The surface this binder covers, on a bacterial PF12672 family protein, is a patch of aromatic and aliphatic side chains bordered by charged residues and loops. The binder is a 93-residue helical minibinder whose second helix lies across the patch, with its first and third helices reaching the edges. All structures and binding effects described here are computed, and none has been measured in a laboratory.

Target sequence: MSEEQVVRNCAPTLAGLKTGNLFACPYESREDLLDFLRSLNRRLGKKGVRAVPLRIRQDRALIYLYRPARLEKDLSCASCEALLSEFGYNCRGGSRCLTRLARRLKQQEDFPHEIGLFLSYPPEDVKGFLEHRPCKCVGCWKVYENEEAARKTFAKYKACTRVYCRQLASGIDIERLTVAG

Starting binder: SFLDEDDDLDQSEAVEKLERRFDRFIRRLRREEGGDEGLSEEDRRRIRRYQSYFRFRTWSASEDARQTRENVLDLLVYDAGLSPRELRLFVNA

Each candidate makes one replacement in the parent, the best design so far, and is compared with it.

Replacing tyrosine 78 with tryptophan, in the binder's third helix, is predicted to be neutral. Tyrosine rests against target Arg60, and the larger ring also reaches target Asp59. The added contact brings no evident benefit, so tyrosine stays.

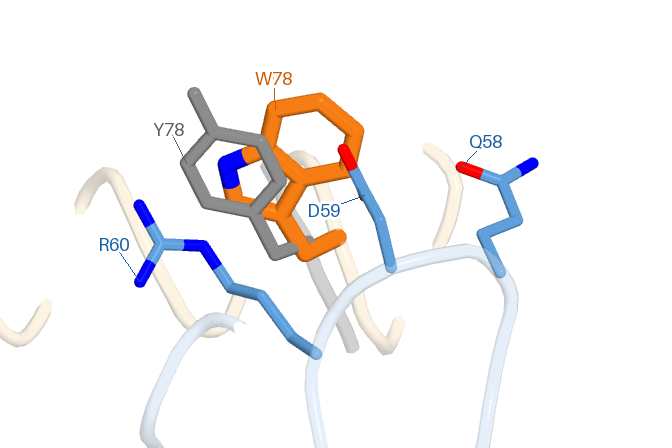
Tyrosine 78 to tryptophan, with the old side chain in gray, the new one in orange, and target Gln58, Asp59 and Arg60 in blue. Here and below, any dashes link polar atoms that lie close in one sampled model; the discussion ignores those that don't recur across predictions.

Serine 52 to lysine, in the second helix, comes out far behind in the prediction. Serine sits against target Asp110 and hydrogen bonds to the backbone of target Phe111, while its own backbone bonds to target His113. With lysine, the binder cannot be placed reliably, perhaps because so close an approach leaves no room for a long side chain.

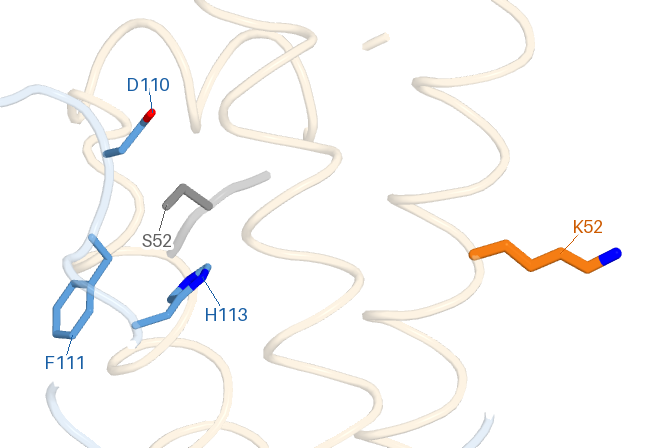
Serine 52 to lysine, overlaid on the parent's pose beside target Asp110, Phe111 and His113.

Changing arginine 49 to tyrosine, on the same helix, is expected to give a weaker binder. Tyrosine hydrogen bonds to target Arg55 and touches target Gln108, but the salt bridge to target Glu109 disappears, as does one between binder Asp79 and target Arg57. The new contacts apparently do not repay the lost charge pairs.

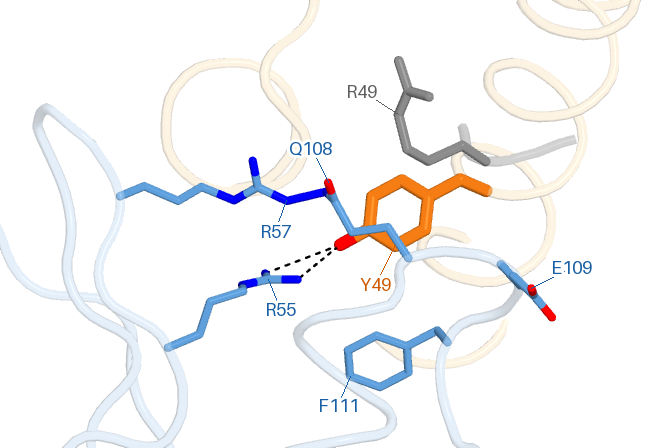
Arginine 49 to tyrosine, near target Arg55, Gln108 and Glu109.

Tryptophan 59 to phenylalanine, at the end of the second helix, comes out ahead in the prediction. Both rings meet target Tyr121, Phe129 and Lys142, but phenylalanine trades target Trp141 for Val126 and forms a backbone hydrogen bond with Lys142. Next door, binder Ser60 and Ala61 gain hydrogen bonds to target Tyr121 and Cys140, respectively. The smaller ring may let this stretch settle closer, outweighing losses elsewhere, including the salt bridge from binder Asp79 to target Arg57. This candidate becomes the parent.

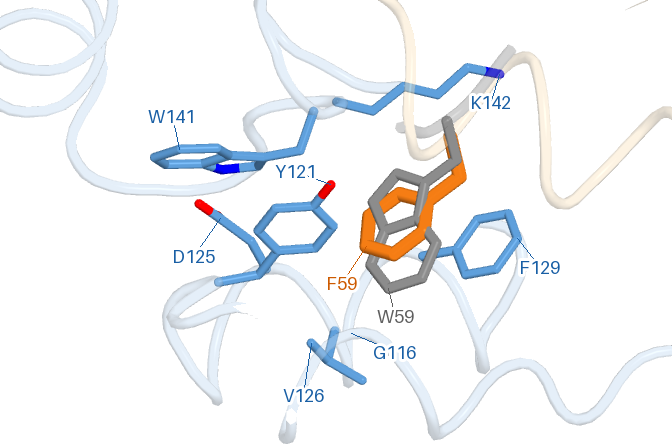
Tryptophan 59 to phenylalanine, among target Tyr121, Val126, Phe129, Trp141 and Lys142.

Tyrosine 53 to histidine, in the second helix, is predicted to be strongly deleterious. Tyrosine lies against target Phe111 and hydrogen bonds to target Arg55, while the histidine candidate yields no trustworthy model of the complex. A smaller, more polar ring may cover this spot less well.

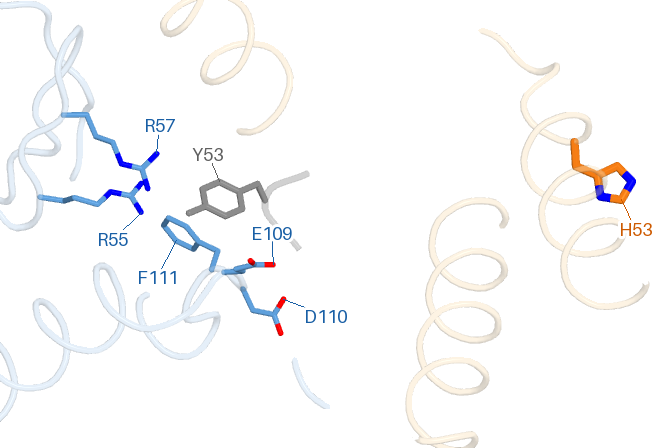
Tyrosine 53 to histidine, overlaid on the parent's pose beside target Arg55 and Phe111.

Aspartate 79 to phenylalanine, in the third helix, is inferior by the score. Aspartate pairs with target Arg55, and its backbone bonds to target Arg57. Phenylalanine instead finds target Leu105 and Phe111, the binder shifts, and binder Glu19 loses its salt bridge to target Lys142. Hydrophobic contact seems a poor exchange for an acid beside these arginines.

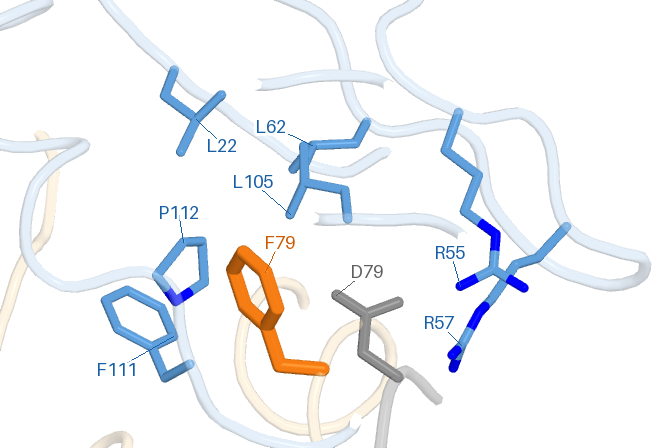
Aspartate 79 to phenylalanine, with target Arg55, Arg57, Leu105 and Phe111.

With phenylalanine 59 changed to tyrosine, the candidate comes out behind in the prediction. The ring still meets target Tyr121 and Phe129, and its hydroxyl bonds to the backbone of target His113, but it loses contact with target Val126 and Lys142. This largely nonpolar pocket appears to suit a plain ring better than either larger, more polar alternative.

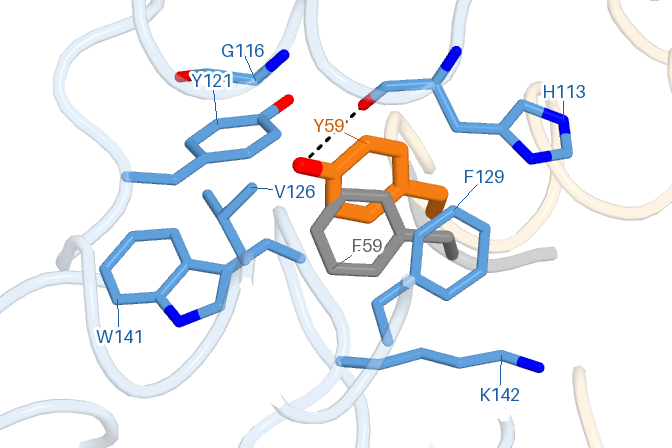
Phenylalanine 59 to tyrosine, among target His113, Tyr121, Val126, Phe129 and Lys142.

Phenylalanine 56 to asparagine, in the second helix, is expected to make a much weaker binder. The parent's ring nestles against target Phe111 and Ile115, a hydrophobic surface that a short amide probably cannot cover. No dependable bound arrangement emerges.

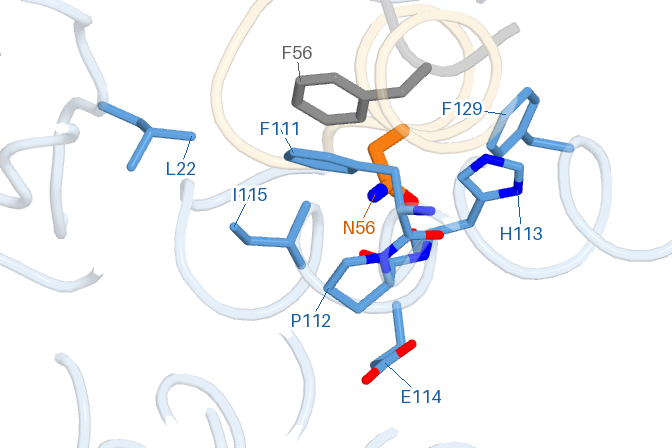
Phenylalanine 56 to asparagine, overlaid on the parent's pose near target Leu22, Phe111 and Ile115.

Changing the binder's arginine 55 to glycine leaves the candidate far inferior by the score. This second-helix arginine lies along target His113, Phe129 and His132, hydrogen bonding to both histidines and to the phenylalanine's backbone. Glycine removes that side chain and may also loosen the helix, and the binder's position becomes uncertain.

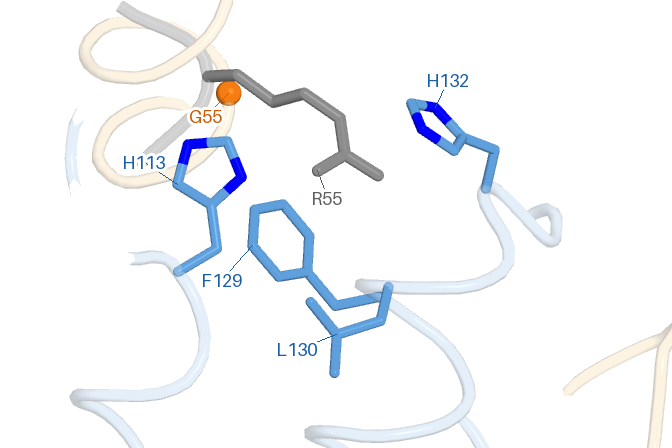
Binder arginine 55 to glycine, overlaid on the parent's pose beside target His113, Phe129 and His132.

In the first helix, glutamate 19 to tryptophan is predicted to be highly deleterious. Glutamate forms a salt bridge with target Lys142, which a bulky, neutral ring cannot reproduce. That loss is a plausible cause, though there is no reliable complex to inspect.

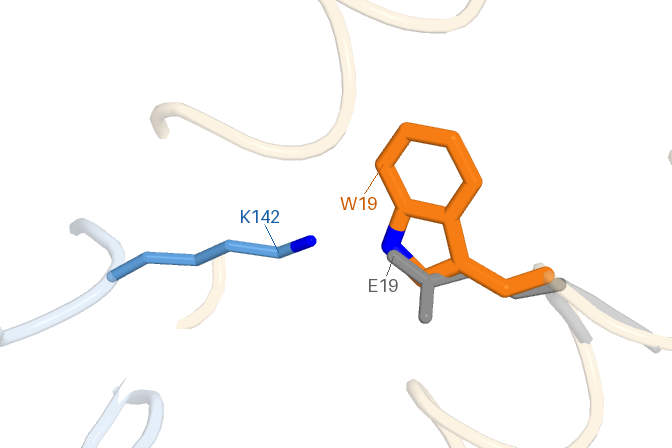
Glutamate 19 to tryptophan, overlaid on the parent's pose beside target Lys142.

Phenylalanine 56 to tyrosine comes out far behind in the prediction. Only a hydroxyl is added to the ring facing target Phe111 and Ile115, yet the binder no longer docks convincingly. The site may lack the space, or a hydrogen bond partner, for a buried polar group.

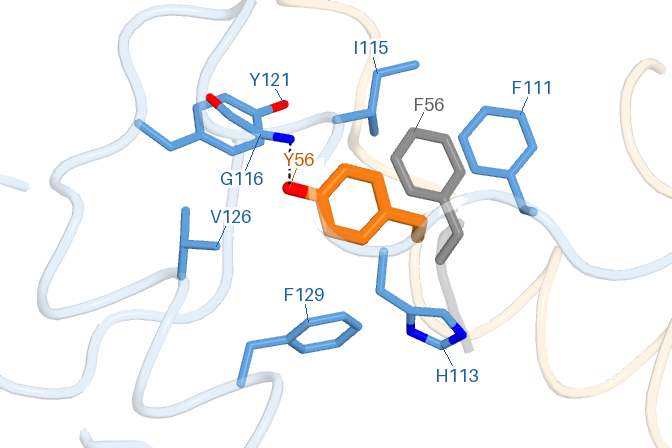
Phenylalanine 56 to tyrosine, with target Phe111, His113, Ile115 and Phe129.

Phenylalanine 56 to threonine is far inferior by the score. Threonine offers target Phe111 and Ile115 little nonpolar surface, and the binding mode is unresolved. Together with asparagine and tyrosine, this suggests that the site needs a side chain both substantial and wholly nonpolar.

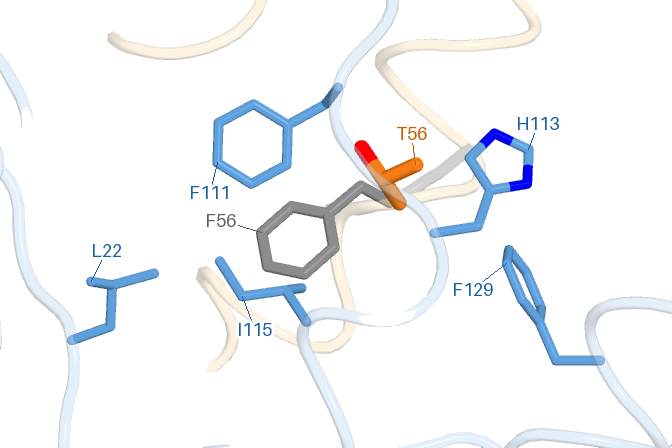
Phenylalanine 56 to threonine, near target Leu22, Phe111 and Ile115.

Serine 12 to methionine, in the first helix, is predicted to be strongly beneficial. Serine's hydrogen bond to the backbone of target Val138 gives way to nonpolar contact with target Cys135 and Val138. Binder Phe59 also gains target Asp125 and Tyr144 as neighbors, although binder Arg45 loses a salt bridge to target Glu109. Covering the hydrophobic face of this target loop is probably worth more than the hydrogen bond. The candidate, carrying both Met12 and Phe59, becomes the parent.

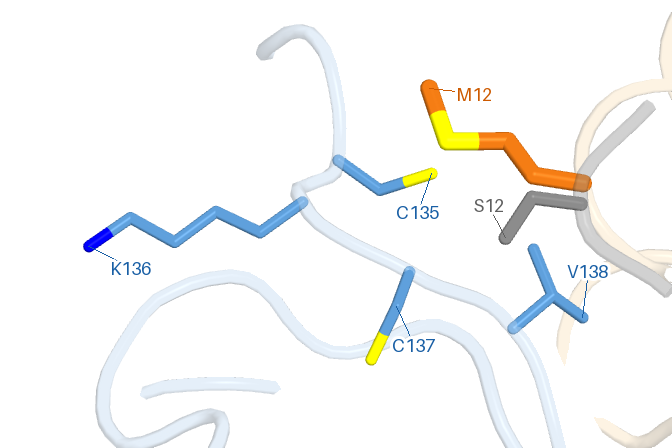
Serine 12 to methionine, beside target Cys135, Lys136, Cys137 and Val138.

Changing the binder's arginine 55 to isoleucine is expected to give a far weaker binder. Isoleucine offers bulk but cannot make arginine's hydrogen bonds to target His113, His132 and the Phe129 backbone, and no credible placement is found. Since glycine fares similarly, arginine's reach and polar tip are likely what matter.

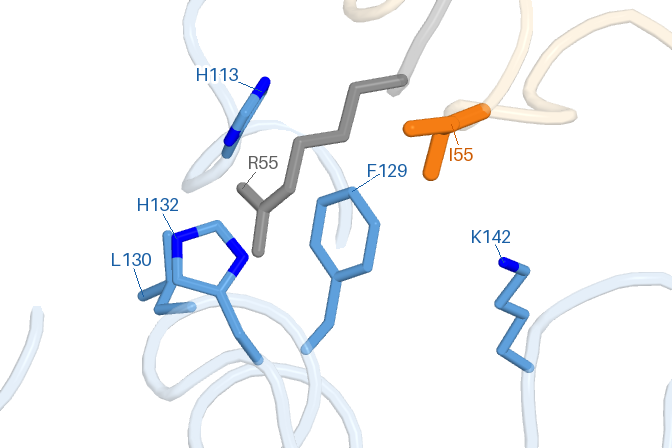
Binder arginine 55 to isoleucine, with target His113, Phe129 and His132.

Glutamine 11 to valine, in the first helix, comes out far behind in the prediction. Either residue touches target Val138, so the local contact does not explain the drop. The effect may be indirect, as binder Met12, Arg45 and Phe59 lose touch with target Cys135, Glu109 and Asp125, respectively.

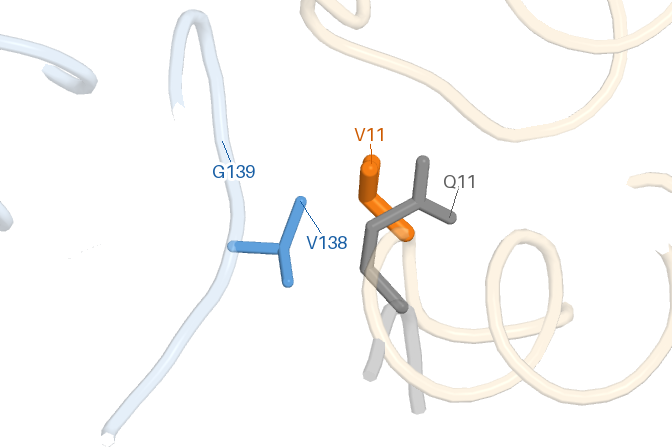
Glutamine 11 to valine, beside target Val138 and Gly139.

Tyrosine 53 to histidine, now made in the Met12 parent, is predicted to be strongly deleterious. Histidine keeps the hydrogen bond to target Arg55 and the contact with target Phe111. However, the binder shifts, its Phe59 parting from target Tyr144 and its Asp74 no longer resting against target Arg60. These modest changes only partly account for so large a loss.

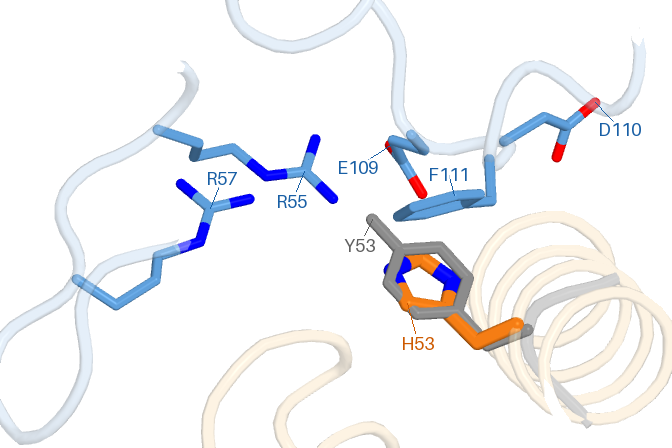
Tyrosine 53 to histidine, with target Arg55, Arg57 and Phe111.

The best design overall combines tryptophan 59 to phenylalanine with serine 12 to methionine. Its interface is modelled with confidence, and it is expected to be a much stronger binder than the starting design.

Final binder: SFLDEDDDLDQMEAVEKLERRFDRFIRRLRREEGGDEGLSEEDRRRIRRYQSYFRFRTFSASEDARQTRENVLDLLVYDAGLSPRELRLFVNA

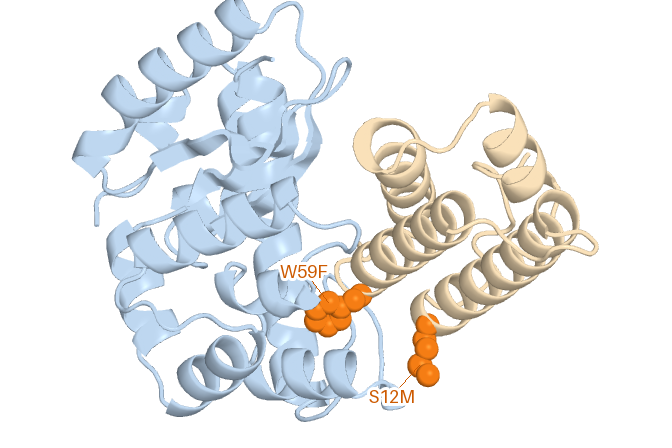
The final complex, with the target in pale blue, the binder in pale orange, and the side chains of binder Met12 and Phe59 as orange spheres.

The predictions favor a binder built around plain phenylalanine rings at positions 56 and 59, the first against target Leu22, Phe111 and Ile115, the second among target Tyr121, Val126 and Phe129. At binder position 12, they favor a flexible, nonpolar methionine over target Cys135 and Val138, with glutamine kept at 11. Around this core, the binder does best with a small serine at 52, tyrosine at 53, and a long, hydrogen-bonding arginine at 55. At the edges, complementary charges are preferred: binder Glu19 with target Lys142, binder Arg49 with target Glu109, and binder Asp79 with target Arg55 and Arg57.

Binder position 78 accepts tyrosine or tryptophan about equally. Elsewhere on the binder, the predictions argue against adding a hydroxyl to either phenylalanine, shortening the side chains at 53, 55 or 56, placing lysine at 52 or valine at 11, and trading the charge pairs at 19, 49 or 79 for aromatic bulk.